# Editing a minibinder against a DUF4398 domain-containing protein

The target is a DUF4398 domain-containing protein from Acidobacteriota.

Target sequence: MRRLAISLFLVAVVASTAAARDASVEELKFRLLNAVPQDQPRICMEIAEAQLHNADRLYRDGDIEKARVAVDEIVKYSEQARDSANETKKRLKNVEITVRKIAEKLRDIKRTLAFEDQSSVEQAVQRLEDVRTSLLKRMFSKEKDKKDKDKDKPK

Starting binder: MKKKKKKKKKISKLMDKLMDYFLETIEDEGPFDDFLEQAKEIYKDDFSDEEIEEYKKIFIKKYKKKYKK

A model of the two together, with the target as the first chain:
């Protein structure tokens, strides 16, 4: 009884740890499909952060092709988070800061790669910087002025 | 002229807020070029390159005051 319970506990712990990493991304993608627009930026960035963690591991393991797939998903979900945050005006700061940190980590990863593998990461970094610029423009660039005293331009 | 000067003054306040945002969210000394690159892109139609470089000097001074001294 006790030895059987100990064995089941150990197996469950190991299986739960290994499966939790893979299920985390797939669970987040499922949550994203059902999320209201205000929550979409957060869930997108959770996916992007999980895939950054995966890409970092995959590059260290030498699995360049799977790492590139993870990096592509980082960019895809960061761009989706940008679009949703710009539209809803929710989580603009959180997305910008998270994308900034992701781009910094990808630059560190890029510097560890063989030269022929750096270009795809640099292109991803550039797209992430474009995400940041868009968010910063939304936060700190007035697209128009509403001057009630200026009657030459109605809204 | 006055209309353009008033618009410039409002945009300068936005630049100050952008600068303060970077100062508040920086975790490391490396982001001087990051602020400058983003400021150039966001305000390229509103400030000359010389004016942006002046903001770089202001940013560096504020950064040193906050993190080095």
């Amino acid at each position: 009884m006790r030895r059987l319970a100990i064995s089941l506990f150990l197996v469950a712990v190991v299986a739960s740890t290994a499966a939790a990493r893979d299920a985390s991304v797939e669970e987040l993608k499922f949550r994203l499909l059902n999320a209201v627009p205000q929550d979409q930026p957060r869930i997108c960035m959770e996916i992007a952060e999980a895939q950054l963690h995966n890409a970092d591991r995959l590059y260290r393991d030498g699995d360049i092709e799977k790492a590139r797939v993870a990096v592509d998903e980082i960019v895809k979900y960061s761009e989706q988070a940008r679009d949703s945050a710009n539209e809803t005006k929710k989580r603009l700061k959180n997305v910008e800061i998270t994308v900034r940190k992701i781009a910094e980590k990808l630059r560190d990863i890029k510097r560890t790669l063989a030269f022929e593998d750096q270009s795809s990461v640099e292109q991803a970094v550039q797209r992430l910087e474009d995400v940041r610029t868009s968010l910063l423009k939304r936060m700190f660039s007035k697209e128009k002025d509403k001057k009630d005293k200026d009657k030459d331009k109605p809204k | 002229m006055k209309k353009k000067k008033k618009k410039k003054k409002k945009i300068s306040k936005l630049m100050d807020k952008l600068m303060d945002y970077f100062l508040e969210t920086i975790e490391d000394e490396g982001p001087f070029d990051d602020f400058l690159e983003q400021a150039k892109e966001i305000y390229k139609d509103d400030f000359s390159d010389e004016e942006i470089e002046e903001y770089k000097k202001i940013f560096i001074k504020k950064y040193k005051k906050k993190y080095k001294k």

All structures and binding outcomes here are computed predictions, not measurements.

## The first helix and the loop

The first candidate changes the binder's Lys10, which has no steady target contact, to Glu. It scores far below the template, meaning the best design so far. The binder can no longer be placed reliably, and the contacts do not explain why this charge reversal costs so much.

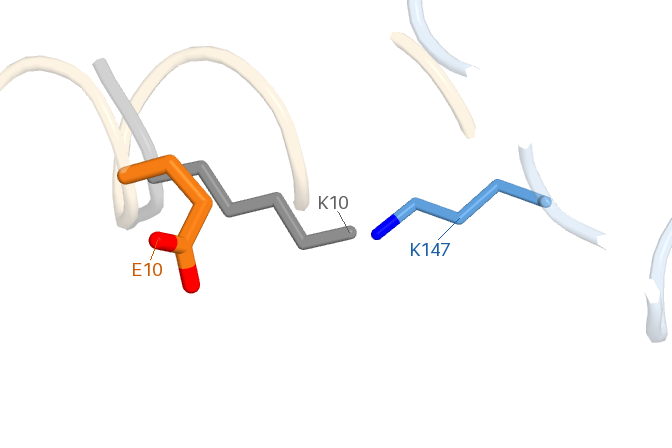
Lys10 to Glu, laid onto the earlier pose near target Lys147, with the old side chain gray, the new one orange and target residues blue. Here and below, any dashes link polar atoms that lie close in one sampled model; the text goes by what most predictions agree on, which may be fewer bonds.

Next come Leu14 to Glu, Phe22 to Ala and Gln38 to Leu. On the target, Leu14 touches Phe140 and Lys142, Phe22 touches Arg100 and Leu136, and Gln38 hydrogen-bonds to Glu129 and Thr133 while resting against Leu136. Predicted binding is much weaker. Glu14 only grazes the target, Ala22 loses contact and Leu38 cannot make the hydrogen bonds, so any of them could contribute.

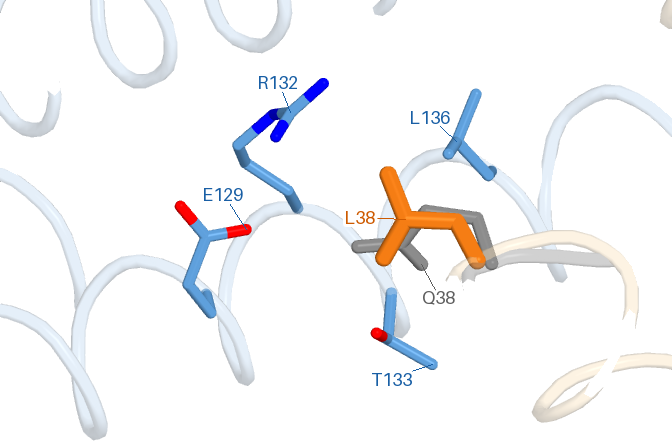
Gln38 to Leu, with target Glu129, Arg132, Thr133 and Leu136.

Phe22 to Tyr adds a hydroxyl to the ring that lies against the target's Arg100 and Leu136. This candidate scores far below the template. Tyr22 merely brushes Arg132, and the binder's Leu14 loses Phe140. The site probably has little tolerance for a longer, more polar ring.

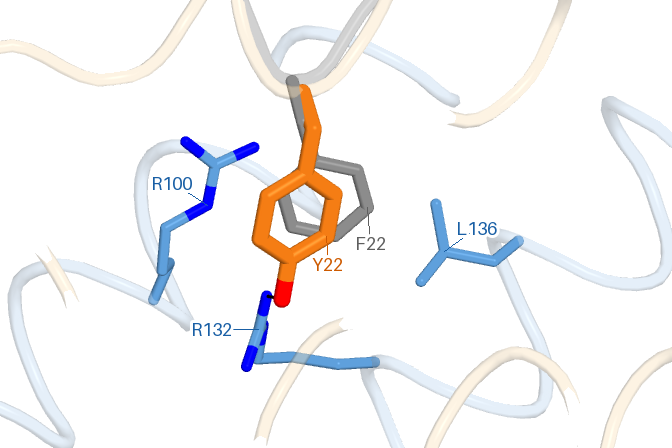
Phe22 to Tyr, with target Arg100, Arg132 and Leu136.

Another candidate combines Lys17 to Ile, Leu18 to Phe and Thr25 to Asp. Lys17 and Leu18 both contact the target's Phe140, while Thr25 touches Ile97 and hydrogen-bonds to Arg100. The binder is predicted to bind far more weakly. Its position becomes uncertain, and the effects of the edits cannot be separated.

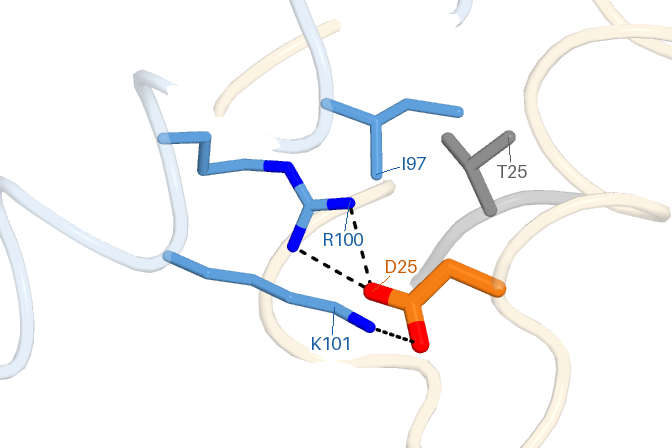
Thr25 to Asp, with target Ile97, Arg100 and Lys101.

## Around the target's Phe140 and Thr133

The binder's Tyr43 hydrogen-bonds to the backbone of target Phe140, and Tyr43 to Phe removes its hydroxyl. The candidate scores about level with the template, which stays in place. Phe43 keeps only a slight contact with Phe140, suggesting that the hydrogen bond adds little.

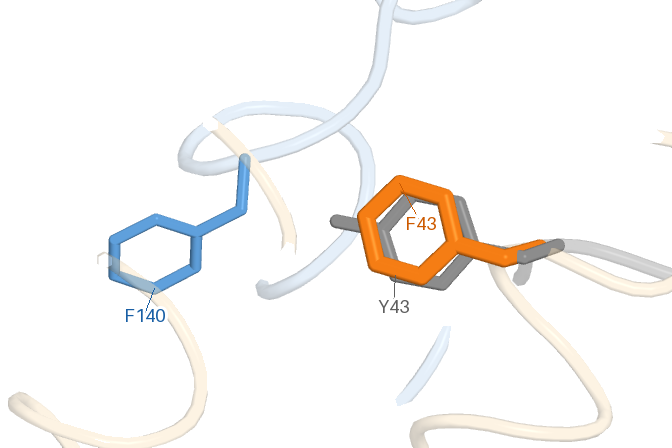
Tyr43 to Phe, with target Phe140.

Lys10 to Tyr arrives with Ile26 to Asp and Asp34 to Lys. Lys10 has no steady partner, Ile26 grazes the target's Arg100, and Asp34 forms a salt bridge with Arg132 while lying near the like-charged Glu129. Together, the edits score below the template. The pose shifts: Tyr10 reaches Lys142, Asp26 approaches Glu104, Lys34 loses contact, and Gln38 lets go of Thr133 and Leu136. Repulsion at Asp26 and the lost salt bridge are both plausible causes.

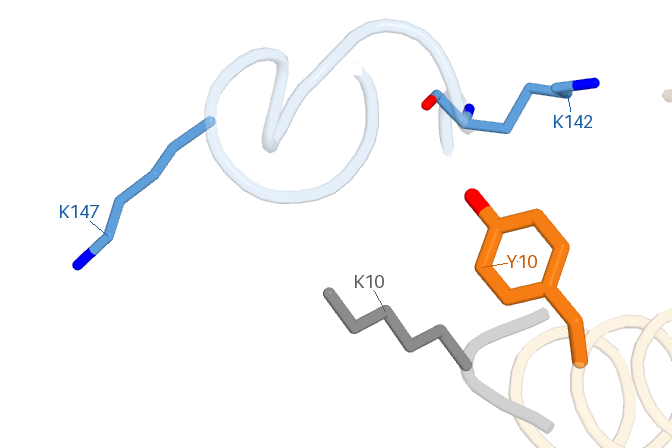
Lys10 to Tyr, with target Lys142 and Lys147.

Gln38 to Leu now appears alone, replacing the amide that hydrogen-bonds to the target's Glu129 and Thr133. The candidate is predicted to bind more weakly. Leu38 touches Thr133 and Leu136, but nonpolar contact apparently does not make up for the lost hydrogen bonds.

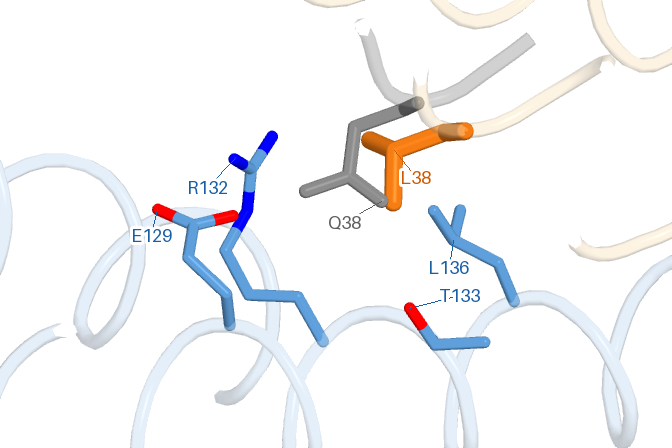
Gln38 to Leu on its own, with target Glu129, Arg132, Thr133 and Leu136.

Leu14 to Val shortens the side chain that meets the target's Phe140 and Lys142. The result scores below the template. Val14 still touches Phe140 but misses Lys142, so reach seems to matter. Valine also tends to suit helices less well than leucine.

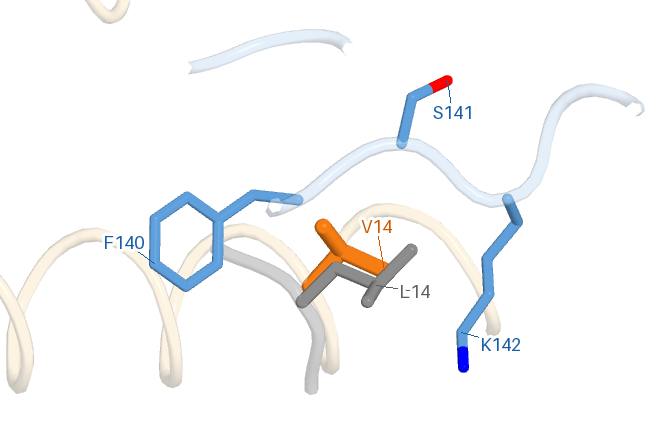
Leu14 to Val, with target Phe140, Ser141 and Lys142.

Leu14 to Glu places a charge at that same contact with Phe140 and Lys142. Predicted binding is far weaker, and no dependable pose emerges. A carboxylate is probably a poor partner for the aromatic ring and the lysine's hydrocarbon stem. This edit alone could account for the earlier combination that included it.

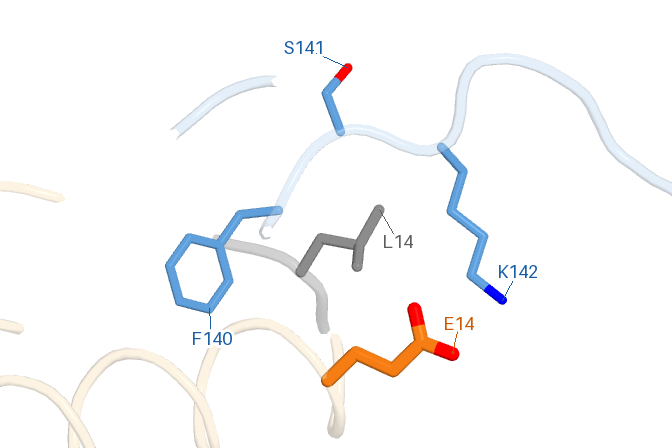
Leu14 to Glu, laid onto the earlier pose, with target Phe140, Ser141 and Lys142.

## The loop and the second helix

Thr25 to Asn alters the loop residue that touches the target's Ile97 and hydrogen-bonds to Arg100. This candidate scores far below the template, with no reliable placement on the target. Threonine offers both a methyl group and a hydroxyl, and asparagine, like the earlier aspartate, probably cannot serve the nonpolar and polar partners at once.

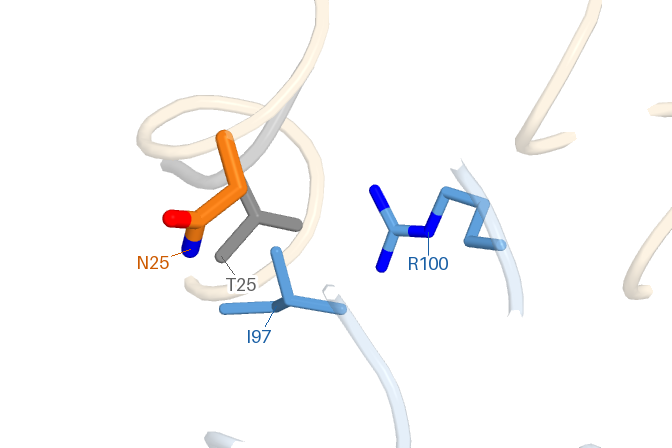
Thr25 to Asn, laid onto the earlier pose, with target Ile97 and Arg100.

Leu36 to Tyr changes a residue in the binder's second helix that has no steady target contact. The candidate is predicted to bind more tightly and becomes the template, so Tyr36 is carried forward. The tyrosine has no steady target contact either. It may help the binder hold its shape, but the contacts offer no explanation.

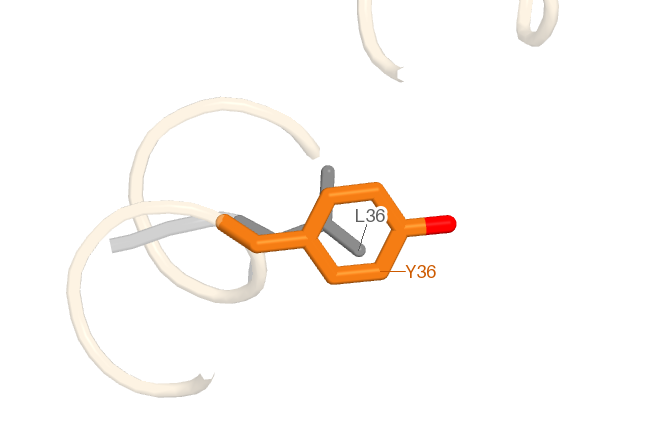
Leu36 to Tyr, with no target residue close enough to be drawn.

The next candidate joins Lys10 to Glu, Glu41 to Ala and Asp46 to Glu. Of the old residues, only Glu41 steadily touches the target, at Thr133. The combination scores below the template. Ala41 still meets Thr133, Glu46 reaches Lys142, and Glu10 forms a salt bridge with Lys142, so added contacts do not guarantee a gain. Glu10 is a suspect given its earlier result, but it is not isolated here.

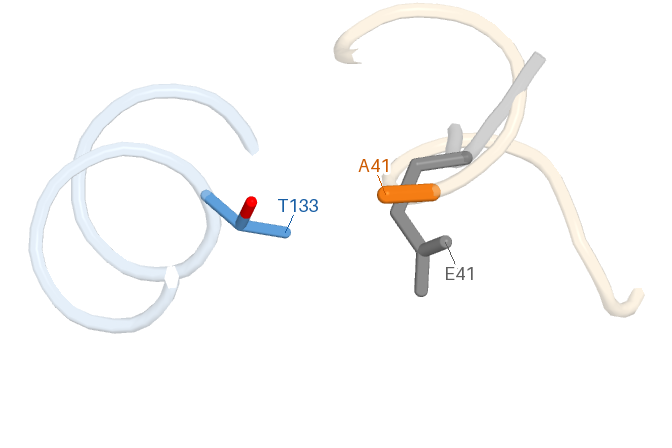
Glu41 to Ala, with the old binder laid onto the new pose beside target Thr133.

Gln38 to Val returns to the residue that hydrogen-bonds to the target's Glu129 and Thr133 and touches Leu136. The binder is predicted to bind much more weakly. Val38 retains only Leu136, and Leu14 loses Phe140, although Tyr21 gains Met139 and Asp46 gains Lys142. Like leucine, valine lacks an amide, and its shorter reach probably adds to the cost.

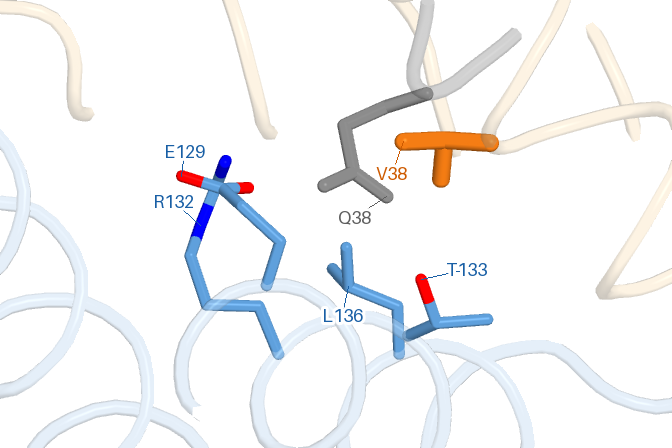
Gln38 to Val, with target Glu129, Arg132, Thr133 and Leu136.

## The helices and loop beyond the central contacts

Met15 to Ala trims a first-helix residue with no steady target contact. It scores far below the template. Ala15 also stays clear of the target, so the contacts do not explain the drop. Methionine may support the binder's own fold, positioning neighbors such as Leu14 and Leu18.

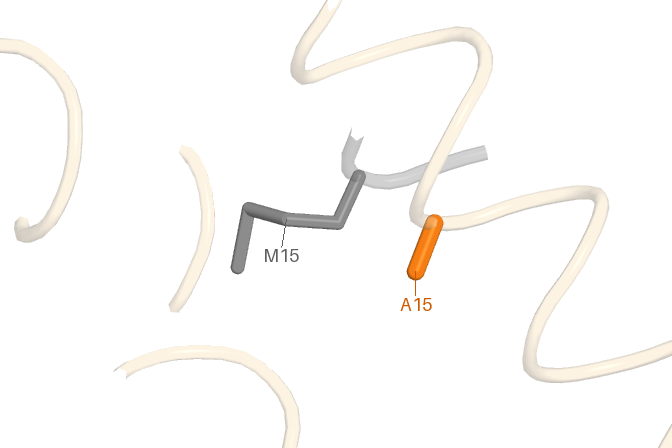
Met15 to Ala, with no target residue close enough to be drawn.

Glu41 to Ala, now alone, shortens a side chain that rests against the target's Thr133. Predicted binding is essentially unchanged, and the template is kept. Ala41 lightly touches Thr133 and Lys137, suggesting that the glutamate contributes little.

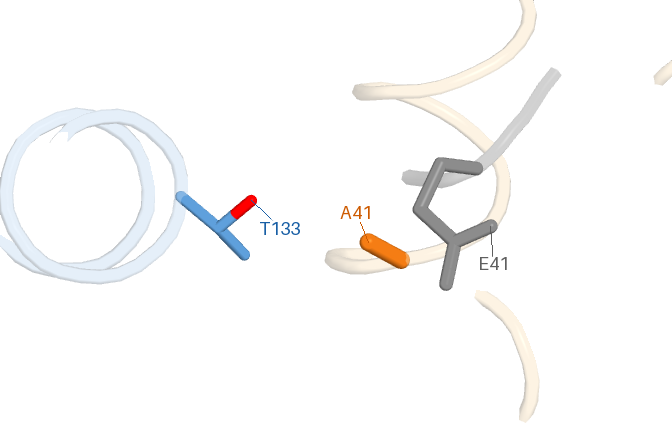
Glu41 to Ala on its own, with target Thr133.

Glu37 to Asn removes a charge from a position with no steady target partner. This candidate scores about the same as the template, and the edit is not adopted. Asn37 finds no partner either, which fits a tolerant position outside the interface.

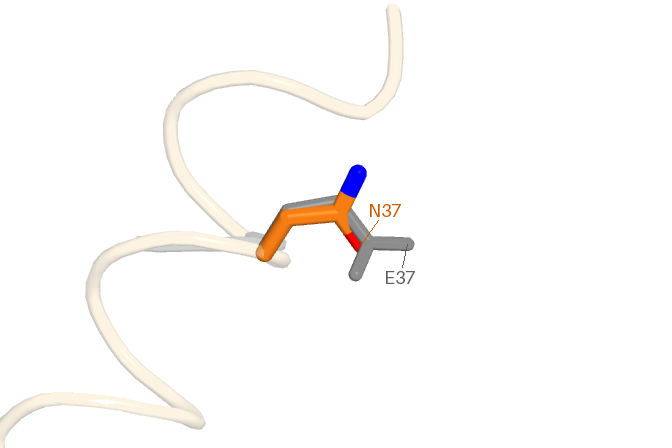
Glu37 to Asn, with no target residue close enough to be drawn.

Glu27 to Ser is then combined with Glu37 to Asn and Glu41 to Ala. Glu27 forms a salt bridge with the target's Lys101, Glu37 has no steady contact, and Glu41 touches Thr133. The candidate scores above the template and replaces it. Ser27 hydrogen-bonds to Arg100, Asn37 stays clear, and Ala41 brushes Thr133 and Lys137. The binder's Tyr21 gains Met139, while its Asp28 and Glu29 come near the like-charged Glu104 and Asp108. Because the other two edits change little singly, Ser27 may help by reseating the loop, but it is never tried alone.

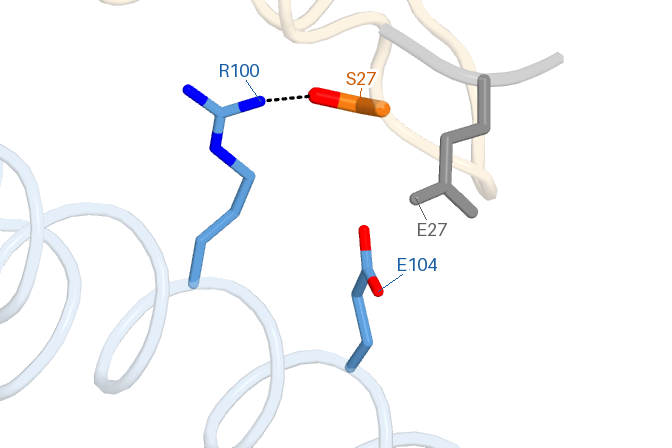
Glu27 to Ser, with the old binder laid onto the new pose beside target Arg100 and Glu104.

## The whole interface

This last candidate is the best overall, carrying Glu27 to Ser, Leu36 to Tyr, Glu37 to Asn and Glu41 to Ala. It is predicted to bind far more tightly than the starting binder, and its interface is modelled with confidence.

Final binder: MKKKKKKKKKISKLMDKLMDYFLETISDEGPFDDFYNQAKAIYKDDFSDEEIEEYKKIFIKKYKKKYKK

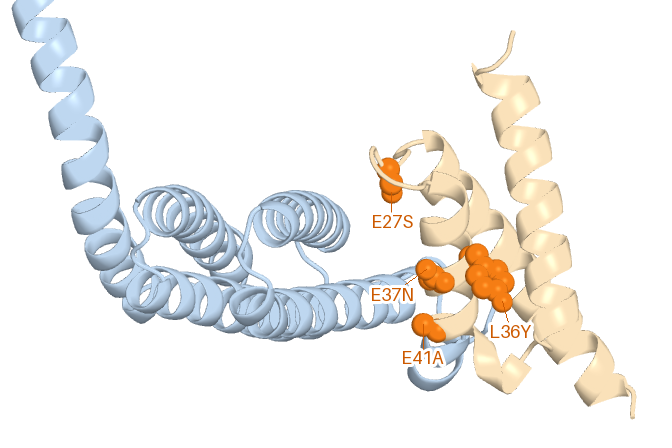
The final complex, with the target pale blue, the binder pale orange and side chains that differ from the start as orange spheres.

The predictions favor a binder that covers the target's Leu136, Met139 and Phe140 with hydrocarbon and aromatic surface. Leu18, Tyr21, Phe22, Ile42 and the stem of Lys17 provide it, with Tyr21 also hydrogen-bonding to Glu96. Beside this patch, position 14 favors a nonpolar side chain long enough to reach the target's Lys142.

Polar contacts surround that center. The binder's Thr25 serves both Ile97 and Arg100, Ser27 also hydrogen-bonds to Arg100, and the amide of Gln38 links Glu129 and Thr133. Acidic binder residues meet the target's basic ones: Asp28 with Lys101, Glu29 with Arg107 and Arg111, Asp34 with Arg132, and Asp46 with Lys142. The binder's Lys10 pairs with target Asp150, though many of these contacts are never tested singly.

Positions 37 and 41 and the hydroxyl of Tyr43 appear tolerant, while Met15 and Tyr36 are favored despite having no steady target contact. The predictions argue against glutamate at 10 or 14, a shorter side chain at 14 or 15, tyrosine at 22, asparagine at 25 and a nonpolar replacement for Gln38.